# Designing a minibinder against a bacterial NIPSNAP family protein

The binder covers a surface where the target's helices meet its strands. Aromatic side chains line much of it, with arginines and glutamates among them.

Target sequence: MFTCVITYEVAPGKTEAFRDYARAWITLVEKYGGTHHGYFSPPLDHETALLPEAAFSFQGLGHPAPPNRGYALFSFPNRKAYETYRTKVGEDALCQQTTARFEEDPCFLRYDRSFSIPISCA

Starting binder, 94 residues: QIFFYYDFRGGNDVEFLRFVERLALFLADKYKASELLKLAEEAREVAESGDEEKQRGALLYMIELKKLAKKVLKEKGIEIDDKEWYNLQKEAAQ

A model of the two together, with the target as the first chain:
Amino acid sequence: MFTCVITYEVAPGKTEAFRDYARAWITLVEKYGGTHHGYFSPPLDHETALLPEAAFSFQGLGHPAPPNRGYALFSFPNRKAYETYRTKVGEDALCQQTTARFEEDPCFLRYDRSFSIPISCA
Amino acid sequence: QIFFYYDFRGGNDVEFLRFVERLALFLADKYKASELLKLAEEAREVAESGDEEKQRGALLYMIELKKLAKKVLKEKGIEIDDKEWYNLQKEAAQ
């Protein structure tokens, strides 16, 4: 089992579009054999009050995320399952629609994808 | 997730722009599509500019290349879907 970790630089003013993109990909990953652990977005202006301020953190223990940062975490049981997902998801109408919408009005400017080993609770 | 684009490691905008240039030149040669040469030049210029703000839009250059390539190839009677688009990127990366 491995976990895919994606970081995004969400385009300024595109947080709601990024959330729509994310909802589609949560559905697609789970439909094709993955386990989605969540997408996490920058706050909207009215949501900033929900976040702890850095002044309430222990010194050196916390800070705000970089601005416009988004995250996604999802897992697959093995490499073969991931490769099968990649083949099948490309034929899915929701994937094609979501990709076309993103290309018409991109909601993020950059991304980085890496793979890690998840730690289980013993 | 970005699924049909070449997986770009390390988030290096300059290297991504150089790949956009390389792909545009590859497609221009393969399909005799000289319309793509201007985009290759623009990507090269931004990559060499040292302008980090312009370079931050590197992914947008790749999206624009895909749109232009599909339009130009369609006028030549050639249709490329997202699977073929990914395969062309892999071929250009070699």
């Amino acid at each position: 089992m491995f976990t895919c970790v994606i970081t995004y630089e969400v385009a300024p003013g595109k947080t709601e579009a990024f959330r729509d993109y994310a909802r589609a990909w949560i559905t697609l990953v789970e439909k094709y054999g993955g386990t989605h652990h969540g997408y996490f977005s920058p706050p909207l202006d009215h949501e900033t009050a929900l976040l702890p301020e850095a002044a309430f953190s222990f010194q050196g223990l916390g800070h705000p995320a970089p601005p416009n940062r988004g995250y996604a975490l999802f897992s697959f049981p093995n490499r073969k399952a991931y490769e099968t997902y990649r083949t099948k998801v490309g034929e899915d109408a929701l994937c094609q629609q979501t990709t076309a919408r993103f290309e018409e009005d991109p909601c993020f400017l950059r991304y980085d994808r890496s793979f890690s080993i998840p730690i289980s609770c013993a | 997730q970005i699924f049909f684009y070449y997986d770009f490691r390390g988030g290096n905008d300059v290297e991504f722009l150089r790949f956009v240039e390389r792909l545009a030149l590859f497609l221009a040669d393969k399909y005799k599509a000289s319309e793509l040469l201007k985009l290759a030049e623009e990507a090269r210029e931004v990559a060499e500019s040292g302008d980090e703000e312009k370079q931050r839009g590197a992914l947008l250059y790749m999206i624009e290349l895909k749109k232009l390539a599909k339009k130009v190839l369609k006028e030549k009677g050639i249709e490329i879907d997202d699977k073929e688009w990914y395969n062309l990127q892999k071929e250009a990366a070699q």

All structures and binding effects described here are computed predictions, and none has been measured. Mutations are always in the binder, and each design is compared with the baseline, the best design so far.

## The N-terminal loop and its neighbors

Design 1. Phe3 rests on target Trp25, Arg86 and Val89, while Lys83 has no steady contact. What does Phe3→Leu/Lys83→Leu do?

Result: The pair is predicted to boost binding and becomes the baseline. Leu3 packs against target Trp25, Tyr85 and Arg86, with a backbone hydrogen bond to Arg86, and Leu83 meets Arg86 and Thr87. Both may suit the nonpolar stem of that arginine, though their contributions cannot be separated.

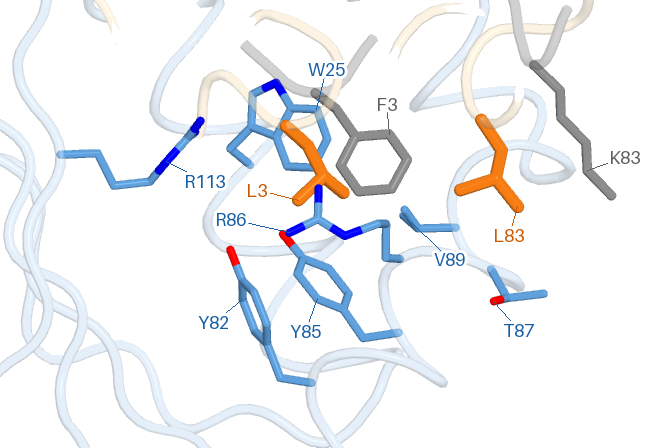
Phe3→Leu/Lys83→Leu near target Trp25, Tyr85, Arg86 and Thr87, with old side chains gray, new ones orange and target residues blue. Throughout, dashed lines are the polar contacts of just the one model drawn; a bond that most other predictions lack is treated as absent in the text.

Design 2. Phe16, in the first helix, only grazes target Tyr111. How does Phe16→Leu fare?

Result: Predicted affinity is lower. Leu16 has no steady target contact, and binder Phe8 loses its packing on target Arg110. The larger ring may help position the neighboring loop.

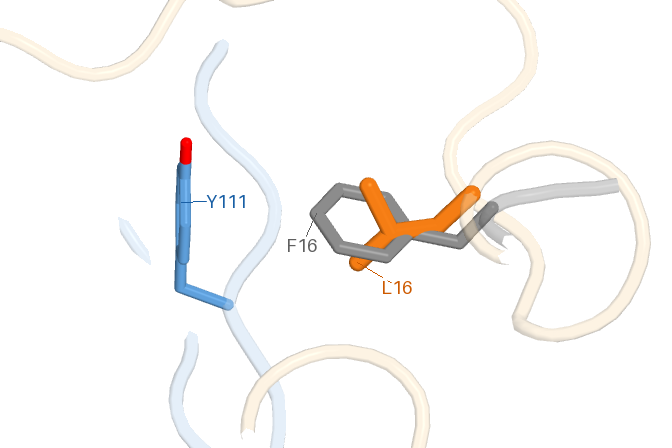
Phe16→Leu beside target Tyr111.

Design 3. Tyr5 hydrogen-bonds to target Glu103 and, through its backbone, to Arg113. Lys66 forms a salt bridge with the same glutamate. What follows from Tyr5→Trp/Lys66→Glu?

Result: The change is predicted to be severely damaging. Trp5 merely brushes target Arg86 and Arg113, and Glu66 puts a negative charge near Glu103. Lost hydrogen bonds and charge repulsion are both plausible causes.

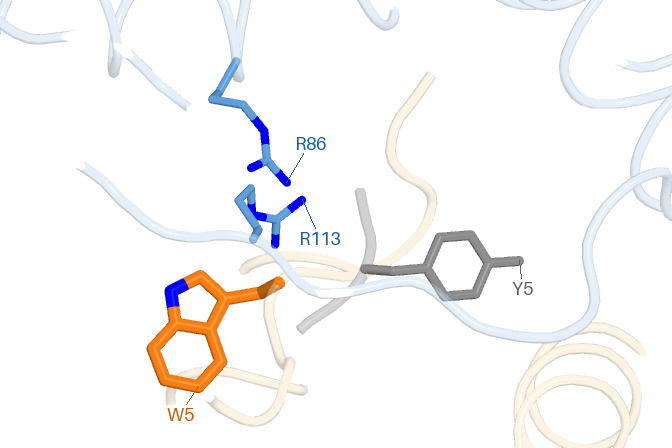
Tyr5→Trp near target Arg86 and Arg113, with the old binder laid onto the new pose.

Design 4. Ile2 lies against target Phe102, Phe108 and Tyr111, with a backbone hydrogen bond to Arg113. Gly57 has no steady contact. What about Ile2→Pro/Gly57→Tyr?

Result: This is expected to be a stronger binder, and both mutations are carried forward. Pro2 sits among target Tyr8, Phe108 and Tyr111 and keeps the hydrogen bond, while Tyr57 and binder Arg56 now reach target Leu109. Proline may stiffen the loop against the aromatic rings, and tyrosine adds packing surface.

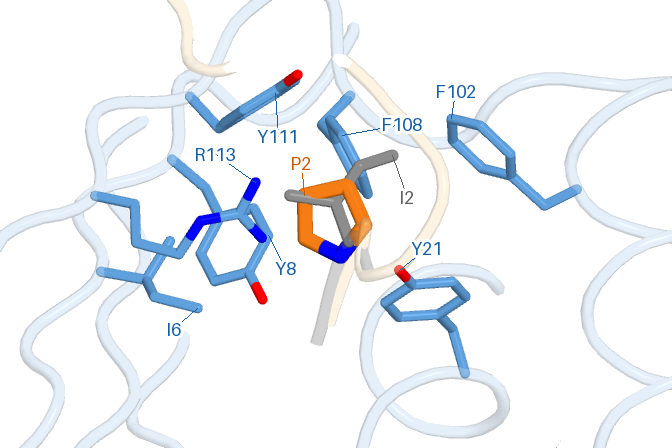
Ile2→Pro among target Tyr8, Phe102, Phe108, Tyr111 and Arg113.

Design 5. Gln1 packs against target Ile6, Trp25 and Phe74 and hydrogen-bonds to Tyr21, Tyr39, Tyr82, Tyr85 and Arg113. Asp82 grazes target Thr99. How does Gln1→Leu/Asp82→Leu compare?

Result: The pair is predicted to be tolerated, with little change, and the baseline stays. Leu1 keeps the backbone bond to target Tyr21 but shifts to Phe102 and Phe108, while Leu82 meets target Gly90 and Thr99. New nonpolar packing may offset the lost polar contacts.

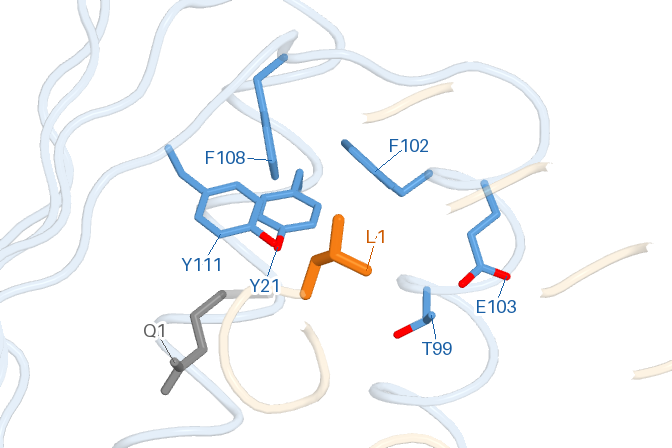
Gln1→Leu near target Tyr21, Phe102 and Phe108, with the old binder laid onto the new pose.

## Around the target's arginines

Design 6. Phe8 covers target Arg110 and Tyr111, and Leu83 touches target Arg86 and Thr87. What does Phe8→Asn/Leu83→Phe do?

Result: It is predicted to diminish binding. Asn8 makes no steady contact, Phe83 keeps only Thr87, and binder Leu3 loses its bond to target Arg86. Reduced packing at either site could be responsible.

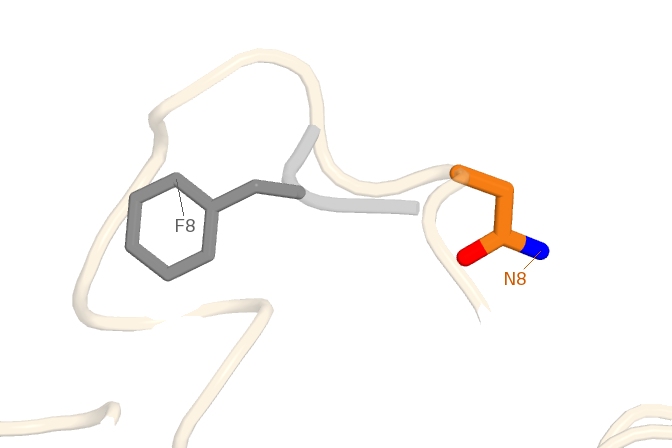
Phe8→Asn, with the old binder laid onto the new pose and no target residue close enough to draw.

Design 7. Asp7 forms a salt bridge with target Arg113, and binder Tyr86 leans on target Arg86. What is the effect of Asp7→Trp/Tyr86→Asp?

Result: The mutations are predicted to destabilize the complex greatly. Asp86 gains a salt bridge with target Arg86, but Trp7 hardly touches Tyr111, and binder Tyr5 and Tyr6 lose backbone bonds to the target strand. The new charge pair apparently cannot make up for a loosened loop.

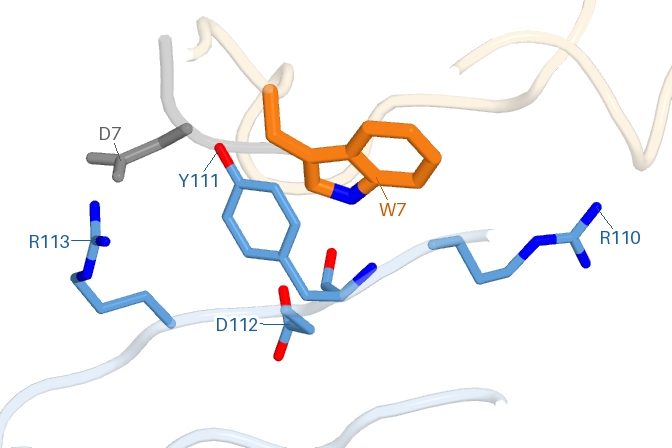
Asp7→Trp beside target Arg110, Tyr111, Asp112 and Arg113.

Design 8. Glu79 sits in a loop with no steady target contact. How does Glu79→Asp fare?

Result: Predicted affinity is much lower. Asp79 also makes no steady contact, yet binder Leu3 slips off target Tyr85 and Arg86, and binder Phe4 off Val89. The contacts do not explain how so small a change causes this.

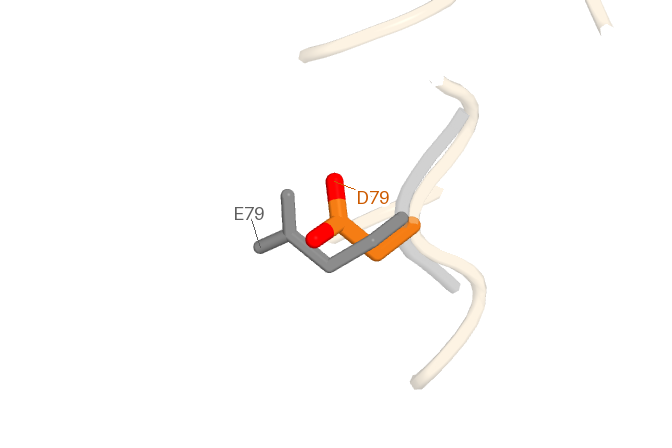
Glu79→Asp, with no target residue close enough to draw.

Design 9. Leu3 nestles against target Trp25, Tyr85 and Arg86, and Leu60 against target Pro106. What happens with Leu3→Asp/Leu60→Gly?

Result: This is expected to be a far weaker binder. Asp3 ends up near the like charge of target Glu103, and Gly60 has no steady contact. A carboxylate probably suits the largely nonpolar site poorly, and glycine offers no side chain to pack.

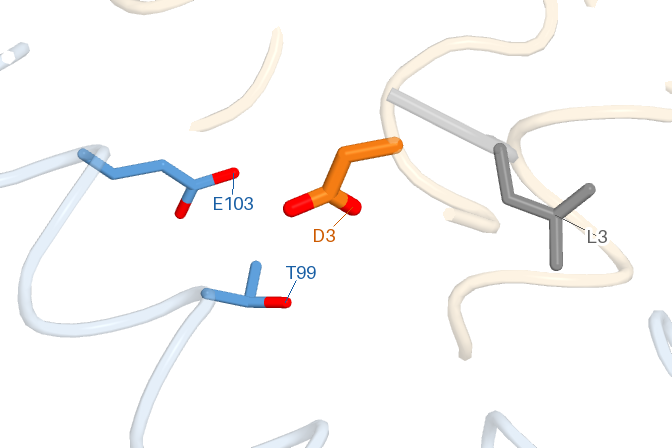
Leu3→Asp near target Thr99 and Glu103, with the old binder laid onto the new pose.

Design 10. Asp7 and Asp13 form salt bridges with target Arg113 and Arg110, respectively. What does Asp7→Asn/Asp13→Leu bring?

Result: The pair is predicted to diminish binding sharply. Asn7 hydrogen-bonds to target Asp112 and the Arg113 backbone, and Leu13 packs against Arg110, but both salt bridges are gone. Neutral contacts seem a poor substitute for charge pairing here.

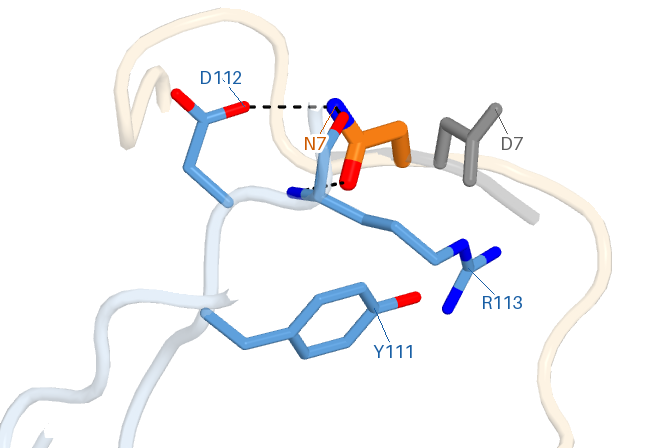
Asp7→Asn beside target Tyr111, Asp112 and Arg113.

## The loop's packing and the helices alongside

Design 11. Phe4 lies on target Val89 and Gly90, and the Tyr6 backbone hydrogen-bonds to target Tyr111. How does Phe4→Leu/Tyr6→Leu compare?

Result: Predicted affinity is far lower. Leu4 only skims target Arg86, Leu6 only skims Tyr111, and binder Tyr5 loses its hydrogen bonds. One or both rings may be needed to seat the loop.

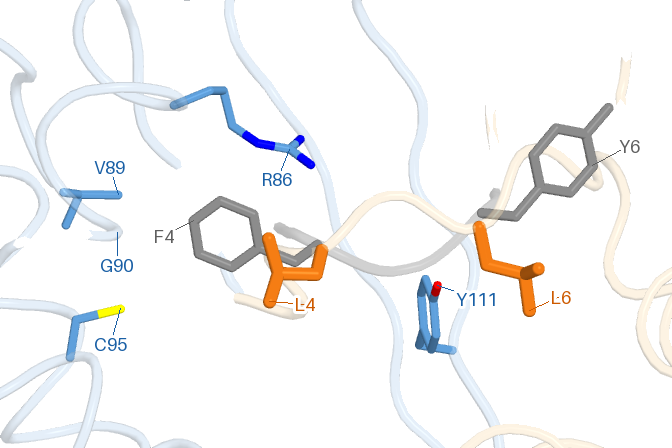
Phe4→Leu/Tyr6→Leu near target Arg86, Val89, Gly90, Cys95 and Tyr111.

Design 12. Pro2 contacts target Tyr8, Phe108, Tyr111 and Arg113, while Leu83 contacts target Arg86 and Thr87. What follows from Pro2→Gly/Leu83→Lys?

Result: The change is predicted to be damaging. Gly2 leaves its aromatic partners and makes only glancing contacts, while Lys83 moves to target Gly90 and Glu91, forming a salt bridge with the latter. Lost packing and a more flexible loop probably outweigh that gain.

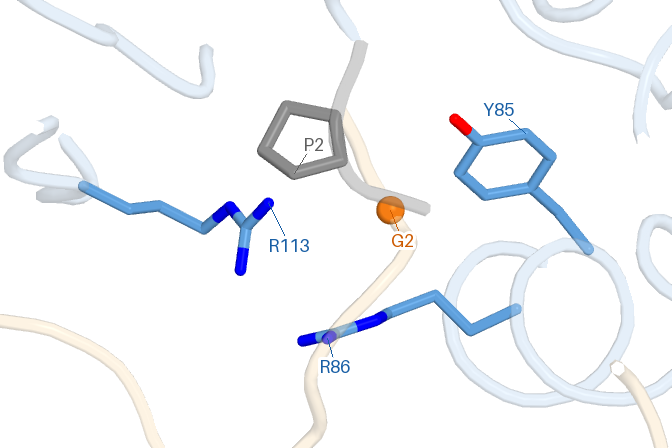
Pro2→Gly near target Tyr85, Arg86 and Arg113, with the old binder laid onto the new pose.

Design 13. Ala58, in the fourth helix, has no steady target contact. What does Ala58→Gly do?

Result: It is predicted to stabilize the complex and becomes the baseline. Gly58 makes no steady contact either, but the binder's Arg56 gains a backbone hydrogen bond to target Arg110, Tyr57 bonds to target Glu9, and Leu60 reaches target Leu109. Binder Tyr6 and Phe8 give up contacts. Glycine may let the segment around it settle closer to the target.

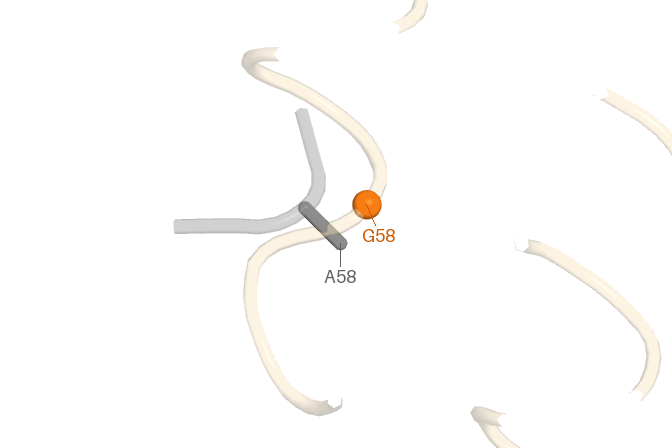
Ala58→Gly, with no target residue close enough to draw.

Design 14. Pro2 sits among target Tyr8, Phe108 and Tyr111, and Tyr57 contacts target Glu9 and Leu109. How does Pro2→Ile/Tyr57→Gly fare?

Result: This is expected to be a much weaker binder. Ile2 still finds aromatic partners but trades the backbone bond to target Arg113 for one to Tyr21. Gly57 loses its contacts, as do binder Arg56 and Leu60 in part. This supports the proline and tyrosine as a pair without showing which matters more.

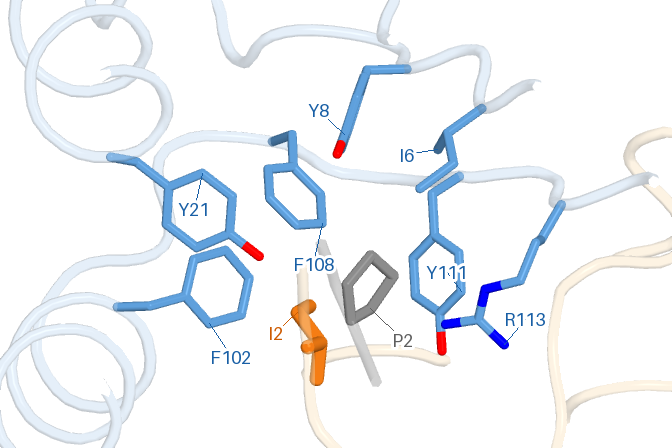
Pro2→Ile among target Tyr21, Phe102, Phe108, Tyr111 and Arg113.

Design 15. Leu3 packs against target Trp25, Tyr82, Tyr85 and Arg86, while Lys67 brushes target Glu103 and Glu104. What about Leu3→Lys/Lys67→Phe?

Result: The pair is predicted to be highly damaging. Lys3 still packs against target Trp25 and bonds to the Arg86 backbone, but brings its positive charge close to that arginine. Phe67 rests on Glu103 with no charge to complement it. Both changes plausibly worsen the electrostatic fit.

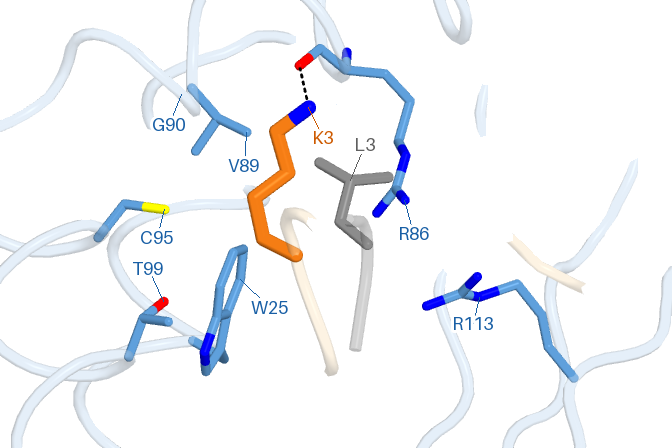
Leu3→Lys near target Trp25, Arg86, Val89 and Cys95.

Design 16. Leu60 covers target Pro106 and Leu109, and Leu83 covers target Arg86 and Thr87. What is the effect of Leu60→Lys/Leu83→Asn?

Result: The mutations are predicted to destabilize the complex markedly. Lys60 has no steady contact, and Asn83 touches and hydrogen-bonds to Thr87 but leaves Arg86. The loss of nonpolar packing is a likely cause.

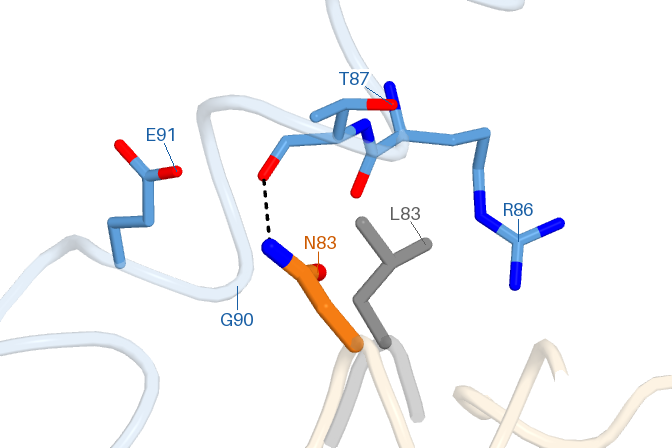
Leu83→Asn near target Arg86, Thr87, Gly90 and Glu91.

## What this surface wants

The best binder is design 13, carrying Ile2→Pro/Phe3→Leu/Gly57→Tyr/Ala58→Gly/Lys83→Leu. Its predicted affinity is far higher than that of the starting binder, and its interface is modelled with confidence.

Final sequence: QPLFYYDFRGGNDVEFLRFVERLALFLADKYKASELLKLAEEAREVAESGDEEKQRYGLLYMIELKKLAKKVLKEKGIEIDDLEWYNLQKEAAQ

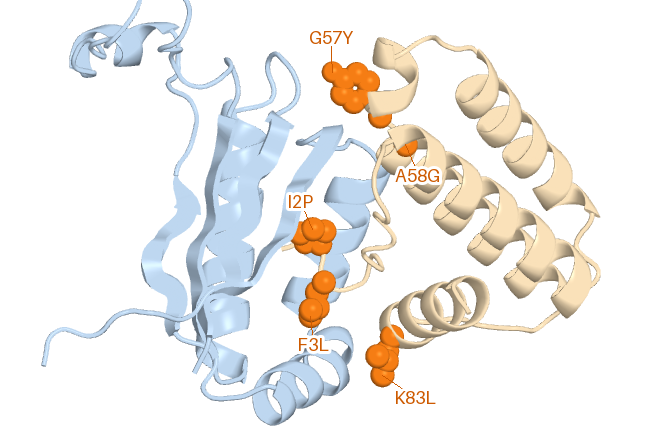
The final complex, with the target pale blue, the binder pale orange and side chains that differ from the start as orange spheres.

Most mutations come in pairs, so preferences at single positions are inferences. The predictions favor a closely packed N-terminal loop: proline at binder position 2 against the target's aromatic rings, leucine at 3 beside target Trp25 and Tyr85, and aromatic residues at 4 to 6, with Tyr5 bonding to target Glu103. Position 1 appears more permissive, taking glutamine or leucine.

They also favor complementary charges, with binder Asp7 facing target Arg113, Asp13 facing Arg110, and Lys66 facing Glu103. Tyrosine at 57 and leucine at 60 suit the target's Glu9, Pro106 and Leu109 patch, helped by glycine at 58. Leucine at 83 suits target Arg86 and Thr87.

The predictions argue against charge at position 3, loss of the aspartates at 7 and 13, and glycine or polar replacements for the packing leucines. Binder Phe16 and Glu79 are also best kept, although they have little or no contact with the target.